The target is a cyclic nucleotide-binding domain-containing protein from Actinomycetes.

Target sequence: MAEILDSLDPQDAKRVLAAGTRLTLPQGWSPIGEGTPADKAYLILEGEVSVRRHGEEVARLGAGNVVGESAIVNHTLRSASVVSLTPLKVVHFTSEQLERLADDVPAFGEALRSAAAERIEG

Starting minibinder sequence: SKKELIKILKELQSFLPKLYKRLKKELKKAGGGDKKTDEKIDKIFHKIWDELMELMMEVYEEEQ

A model of the two together, with the target as the first chain:
Amino acid sequence: MAEILDSLDPQDAKRVLAAGTRLTLPQGWSPIGEGTPADKAYLILEGEVSVRRHGEEVARLGAGNVVGESAIVNHTLRSASVVSLTPLKVVHFTSEQLERLADDVPAFGEALRSAAAERIEG
Amino acid sequence: SKKELIKILKELQSFLPKLYKRLKKELKKAGGGDKKTDEKIDKIFHKIWDELMELMMEVYEEEQ
């Protein structure tokens, strides 16, 4: 999986990190449930998550990855559940924040769409 | 205990996707073209989901 922060120059990465809300989550918690409406995406700063569809793990994602972006970008319901495998540090973004970021940091908007397209195909 | 409280709250949270899916399915069967109702259901889901996550975090932090 492409790591979104690594695709951005340092100034753009700082803008992205500043635009969202930092949150920590304990291991074993689920910020995203399959088949539910999407209102936030999460950028992983530390830790690892399990992405699950129909009860089966289909991917594990670590720091630098965004989860939950596909449903927002594509205006669909969540296609997978996301469960923390370790304690997490994340930045989360509302749909409004993502829209502003895509305008203000076009490289981030492109990276977000690219990541969303990869998960739809995979 | 606080562990049991978190367990109960996780169980409650786990029911929300199932109820949401069921509610949306039945609304669609009833001719659910009402966009305002669809959006309101989504907003209610997000509020409950977020409040449960916040409550679980508050309980968890007190255990620290």

All structures and effects described here come from computation, and none has been measured by experiment.

## Step 1: Binder position 56

The first substitution is M to Q at position 56, in the binder's second helix, where the methionine rests against W29 in a target loop. The mutant's predicted binding is diminished, and the starting design remains the baseline. The variant cannot be placed reliably on the target, so its contacts are unknown. A polar amide is probably a poorer partner than methionine for the tryptophan ring.

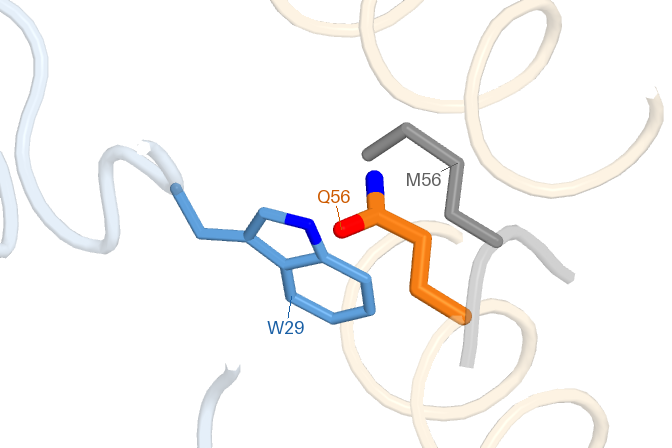
M to Q at binder position 56 beside target W29, with the old side chain in gray, the new one in orange and the target in blue. The close-ups each come from a single predicted structure, whose polar contacts are dashed; a bond that most other predictions lack is treated as absent in the text.

## Step 2: Binder position 10

Consider next K to A at position 10, in the first helix. The lysine hydrogen-bonds to the backbone of target G28 and lies against target W29. The substitution is predicted to hurt binding and is dropped. No dependable binding geometry emerges, but alanine has neither the reach nor the amino group to do what the lysine does.

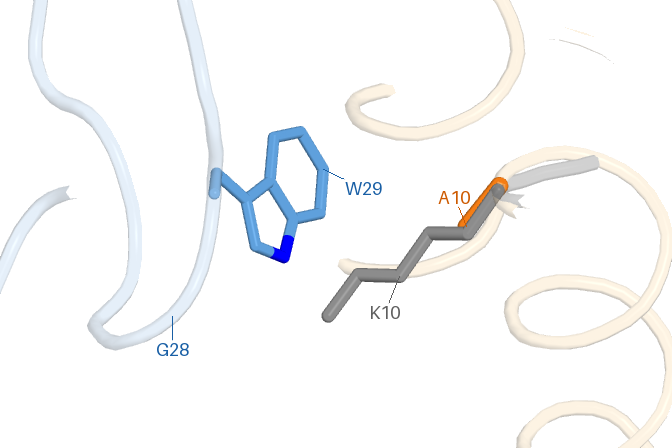
K to A at binder position 10, overlaid on the baseline pose, with target G28 and W29.

## Step 3: Binder position 10

The same lysine, which touches target G28 and W29, now undergoes K to G at position 10. Applied to the baseline, this yields a looser predicted binder and is not kept. The placement is again uncertain. Glycine removes the side chain altogether and may also destabilize the helix.

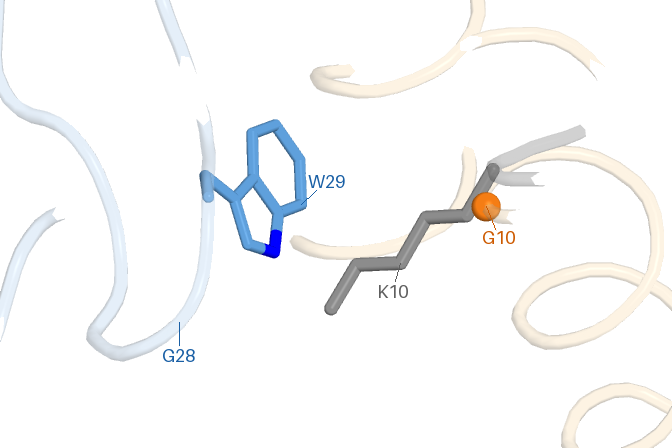
K to G at binder position 10, superimposed on the baseline pose, with target G28 and W29.

## Step 4: Binder positions 50 and 53

This step combines D to F at position 50 with M to W at position 53, both in the second helix. The aspartate forms a salt bridge with target K40 while lying near the like-charged target D39, and the methionine touches target W29. The pair leaves a much weaker binder in the prediction and is discarded. The complex is too uncertain to read. Two large rings may crowd the interface, though neither can be blamed individually.

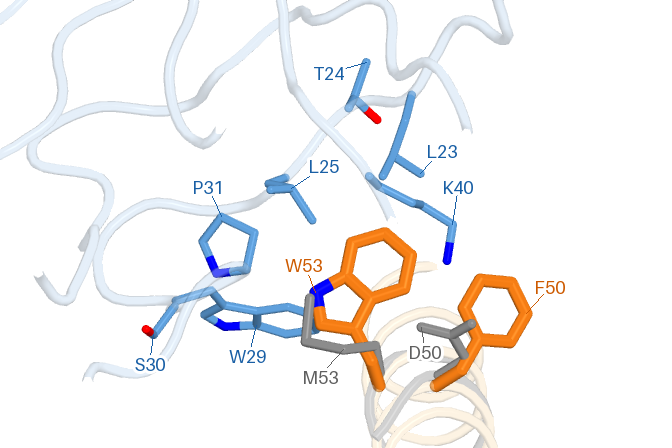
D to F at binder position 50 and M to W at position 53, overlaid on the baseline pose, with nearby target residues including W29, P31 and K40.

## Step 5: Binder position 60

Near the end of the second helix, the substitution is Y to L at position 60, where the tyrosine contacts target P26 and W29. With leucine, predicted binding weakens, so the tyrosine stays. The variant finds no convincing orientation on the target. Aromatic rings stack well on proline and tryptophan, and a branched aliphatic side chain may cover them less effectively.

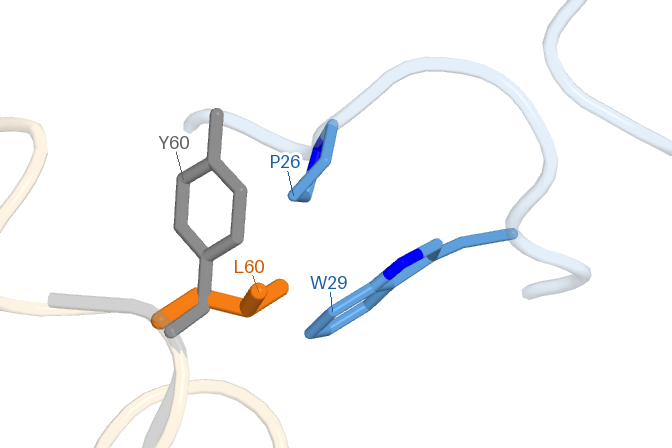
Y to L at binder position 60, placed on the baseline pose, with target P26 and W29.

## Step 6: Binder position 45

The substitution F to Y at position 45 alters a second-helix ring that sits against target loop residues T36 and P37. Under this change, the interface is expected to be neither stronger nor weaker, and the baseline stands. Tyrosine keeps both contacts, suggesting that the added hydroxyl is tolerated but contributes little. Elsewhere, binder K10 moves its hydrogen bond from the backbone of target G28 to that of Q27, and a few packing contacts are exchanged.

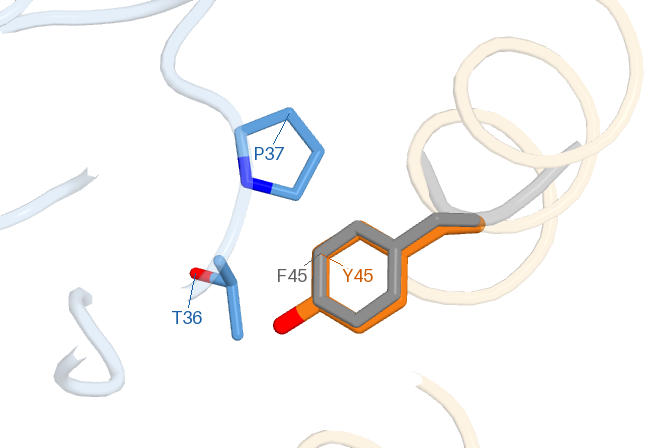
F to Y at binder position 45, with target T36 and P37.

## Step 7: Binder position 10

The substitution K to F at position 10 puts a ring in place of the lysine that meets target G28 and W29. Computed binding of the mutant is diminished, and the lysine is retained. No trustworthy arrangement is obtained. Since both small and bulky nonpolar replacements fare worse, the lysine's flexible reach and hydrogen-bonding tip probably matter more than size alone.

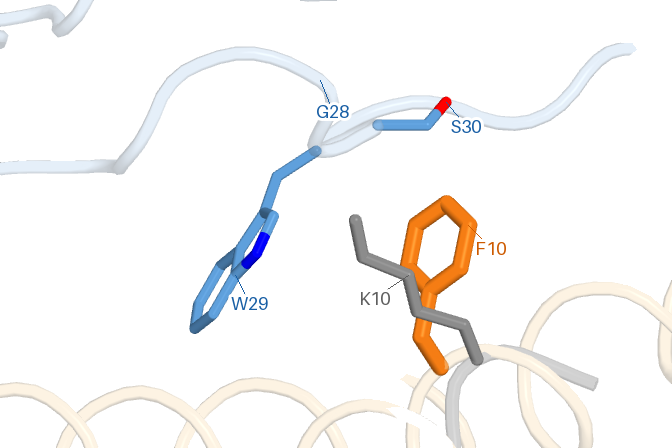
K to F at binder position 10, with target G28, W29 and S30.

## Step 8: Binder positions 20 and 45

Here Y to R at position 20, in the first helix, accompanies F to L at position 45. Both original rings contact target T36 and P37, and the tyrosine also reaches target L77. The pair makes no appreciable difference to predicted binding and is not adopted.

The arginine only grazes target G35, the leucine has no consistent partner, and the binder shifts. Binder K10 loses its hold on target G28 and W29, while binder I6 and K10 gain target P26 and binder L9 gains target W29. These gains may offset the missing rings.

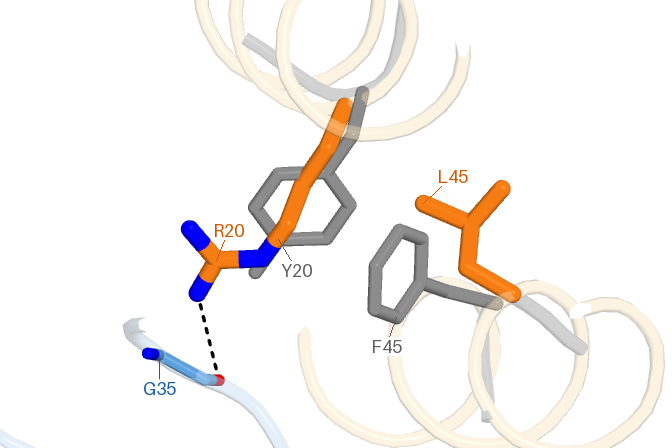
Y to R at binder position 20 and F to L at position 45, with the old binder overlaid on the new pose near target G35.

## Step 9: Binder positions 42 and 50

The next pair is D to T at position 42 and D to P at position 50. The first aspartate touches target P37, and the second lies by target D39 and K40. Together they yield a looser binder in the model and are set aside. The bound position is unresolved. Proline in mid-helix breaks backbone hydrogen bonding and is a plausible cause, but the threonine's share is unknown.

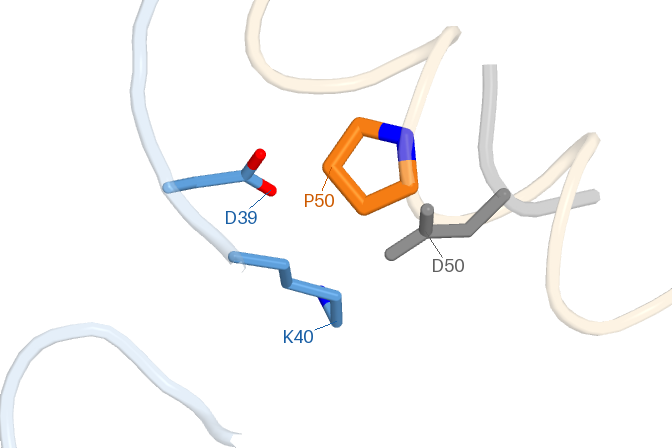
D to P at binder position 50, with target D39 and K40.

## Step 10: Binder position 57

The substitution M to S at position 57 replaces a second-helix methionine that contacts target L25, P26 and W29. It leaves a much stronger predicted binder, which becomes the baseline.

The serine touches target L23 and hydrogen-bonds to the backbone of target T24, both in a strand. A small polar side chain probably lets the helix settle against this strand and satisfy an exposed backbone group. Binder K10 gains target P26 and now bonds to the backbone of Q27 instead of G28. Binder Q13 gains target W29, while binder Y60 loses W29 and binder Y20 loses target L77.

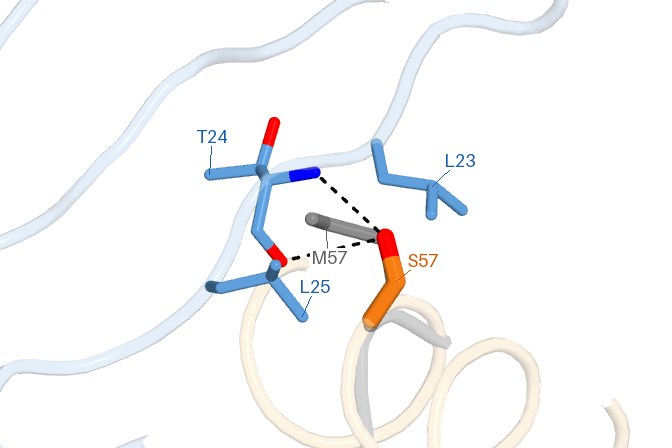
M to S at binder position 57, with the old binder overlaid on the new pose beside target L23, T24 and L25.

## Step 11: Binder position 57

The substitution S to L at position 57 replaces the serine that now meets target L23 and T24. With leucine, modelled binding weakens sharply, and the serine is kept. Although the variant has no reliable placement, the result fits the previous step: leucine, like methionine, is bulky and lacks a hydroxyl to offer the strand.

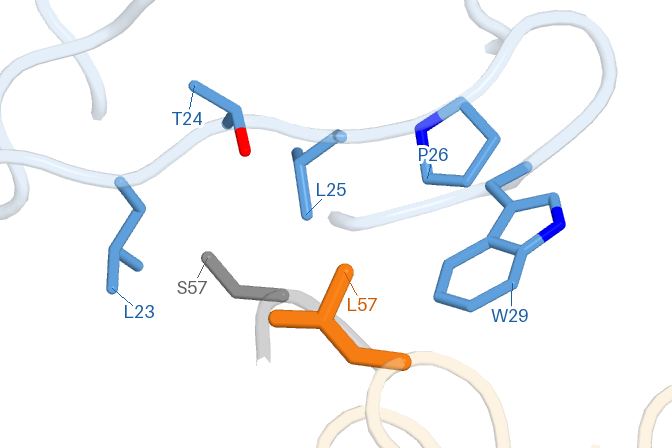
S to L at binder position 57, with target L23 through P26 and W29.

## Step 12: Binder positions 10 and 21

Two first-helix lysines change together, K to E at position 10 and K to V at position 21. The former touches target P26 and W29 and bonds to the backbone of Q27. The latter bonds to the backbone of target E34 and touches G35. Under these substitutions, the predicted interface becomes weaker, and the baseline is unchanged.

The glutamate retains only target W29, and the valine scarcely reaches target G35. Neither side chain can donate a hydrogen bond to a backbone carbonyl, which likely explains the loss, although their effects cannot be separated.

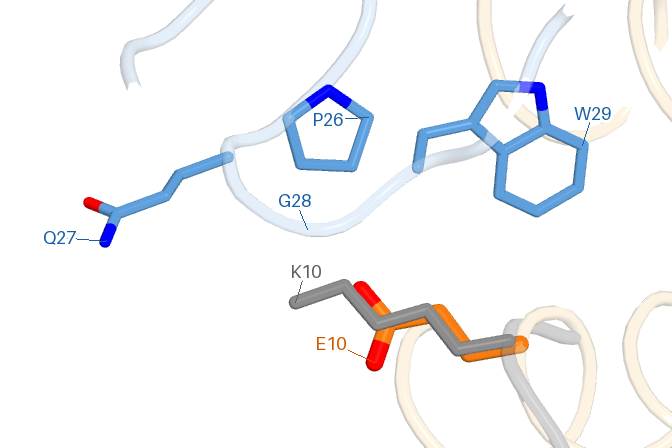
K to E at binder position 10, with target P26 through W29.

## Step 13: Binder position 56

The substitution M to Y at position 56 concerns a methionine that now contacts target L25, P26 and W29. The mutant's predicted binding is greatly diminished, and it is not carried forward. Tyrosine keeps target P26 and W29 but misses L25. Binder L52 gains target W29, whereas binder K10, W49 and M53 lose target P26, I32 and P31, respectively. The ring may be too large here, disturbing the fit of its neighbors.

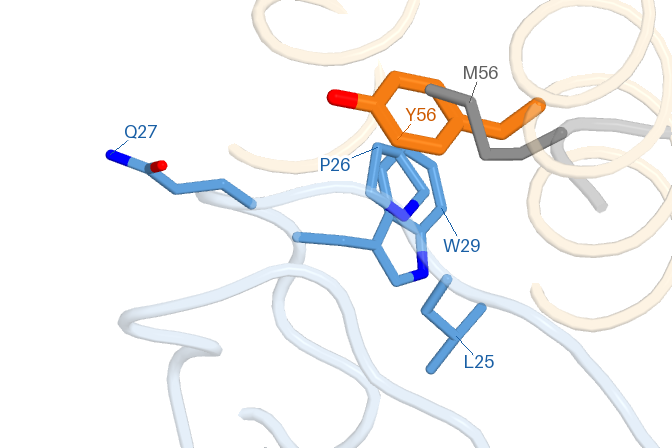
M to Y at binder position 56, with target L25, P26, Q27 and W29.

## Step 14: Binder positions 21 and 50

Consider now K to F at position 21 with D to A at position 50. The lysine engages target G35 and the backbone of E34, and the aspartate pairs with target K40 close to D39. The combination is predicted to hurt binding severely and is dropped.

Phenylalanine lies against target G35 and T36 without a hydrogen bond, and alanine makes only marginal contact with target K40. Binder Y20 and H46 also lose target T36 and A38, respectively. Removing two polar interactions at once probably costs more than the ring returns.

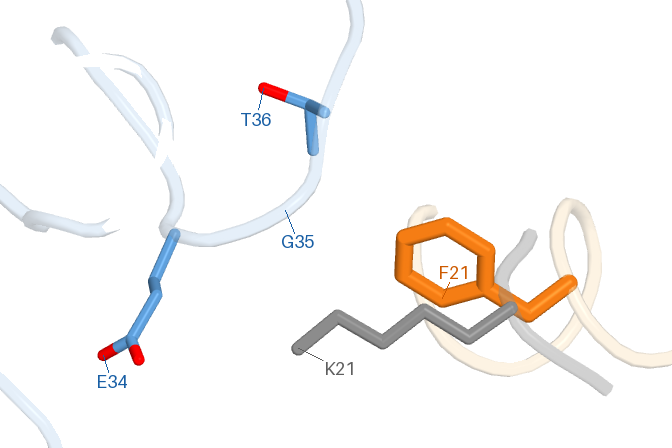
K to F at binder position 21, with target E34, G35 and T36.

## Step 15: Binder positions 50 and 56

This step pairs D to N at position 50, beside target D39 and K40, with M to V at position 56, against target L25, P26 and W29. Applied together, they yield a tighter predicted binder, and both enter the baseline.

Asparagine gives up the salt bridge but hydrogen-bonds to target D39, replacing a likely repulsion. Valine keeps target P26 and W29 and, unlike glutamine or tyrosine, is compact and nonpolar. Binder I6, L9 and W49 gain target P26, W29 and G33, respectively, suggesting a closer fit. Either substitution, or both, could account for the improvement.

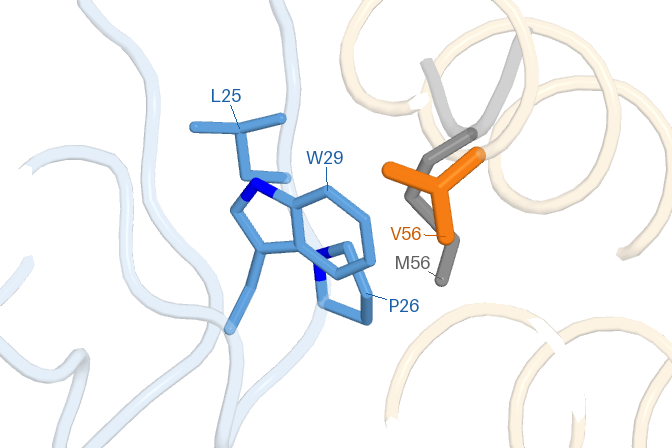
M to V at binder position 56, with target L25, P26 and W29.

## Step 16: Binder position 53

The substitution M to E at position 53 replaces a methionine now nestled among target L23, L25, W29, P31 and Y42. It leaves an about equally good binder in the prediction, so the baseline keeps methionine.

Glutamate loses target L25 and P31 but forms a salt bridge with target K40 and a hydrogen bond to Y42. Binder N50 also bonds to target K40, while binder L9 loses target W29. The polar gains appear to balance the lost packing.

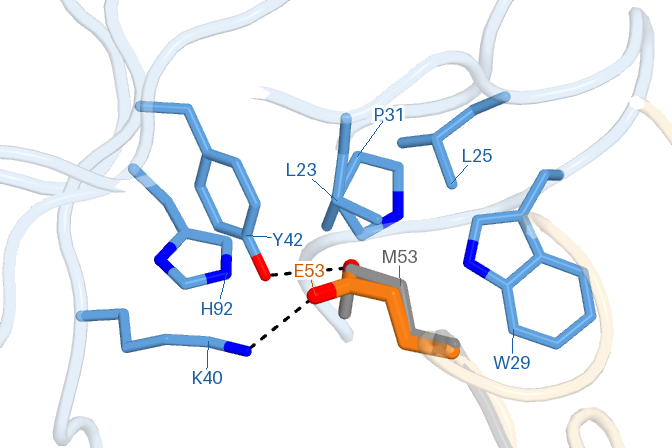
M to E at binder position 53, with surrounding target residues including L23, W29, K40 and Y42.

## Step 17: Binder position 20

The substitution Y to Q at position 20 removes the ring lying on target T36 and P37. With glutamine, predicted binding weakens greatly, and the tyrosine stays.

The glutamine makes no lasting contact. Binder P17 loses target T36 and binder K21 loses target E34 and G35, although binder H46 gains a hydrogen bond to target D39 and binder W49 gains target S30. The ring probably steadies this end of the first helix. Its removal in step 8 was tolerated, but that involved another baseline, a second substitution and a shifted pose.

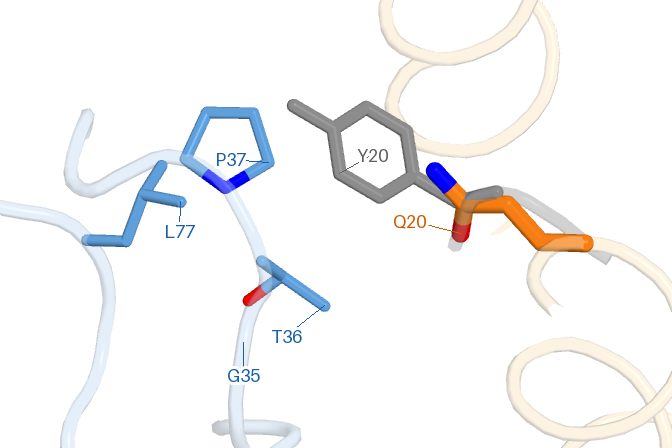
Y to Q at binder position 20, with target G35, T36, P37 and L77.

## What the predictions favor

The best design is the baseline from step 15, carrying D to N at position 50, M to V at position 56 and M to S at position 57. Its interface is modelled with confidence, and its predicted binding is far better than that of the starting design.

Final sequence: SKKELIKILKELQSFLPKLYKRLKKELKKAGGGDKKTDEKIDKIFHKIWNELMELVSEVYEEEQ

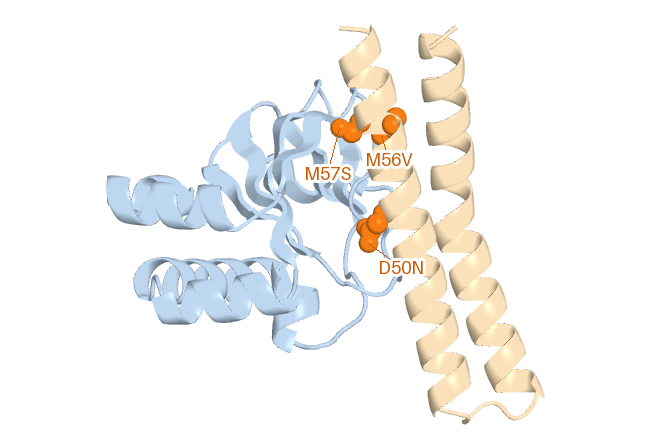
The final complex, with the target in pale blue, the binder in pale orange and the side chains that differ from the start as orange spheres.

The predictions favor a binder that surrounds target W29 and P26 while gripping the neighboring backbone. The clearest gain comes from a small hydrogen-bonding side chain at binder position 57, facing the target strand at T24. Lysine is preferred at binder position 10, and probably at 21, for reaching the loop backbone. Binder position 56 appears to suit a modest nonpolar side chain, and position 50 a neutral polar partner for target D39, although valine and asparagine were only tested together.

Aromatic rings are favored at binder position 60, against target P26, and at position 20, over target T36 and P37. Binder position 45 accepts phenylalanine or tyrosine, and position 53 methionine or glutamate. Binder W49, never varied, packs along target P31 to G33 and bonds to the backbone of P31.

The predictions argue against bulky hydrophobic residues at binder position 57, glutamine or tyrosine at 56, glutamine at 20 and loss of the lysine at 10. On the weaker evidence of paired substitutions, they also disfavor proline within the second helix and large rings at both 50 and 53.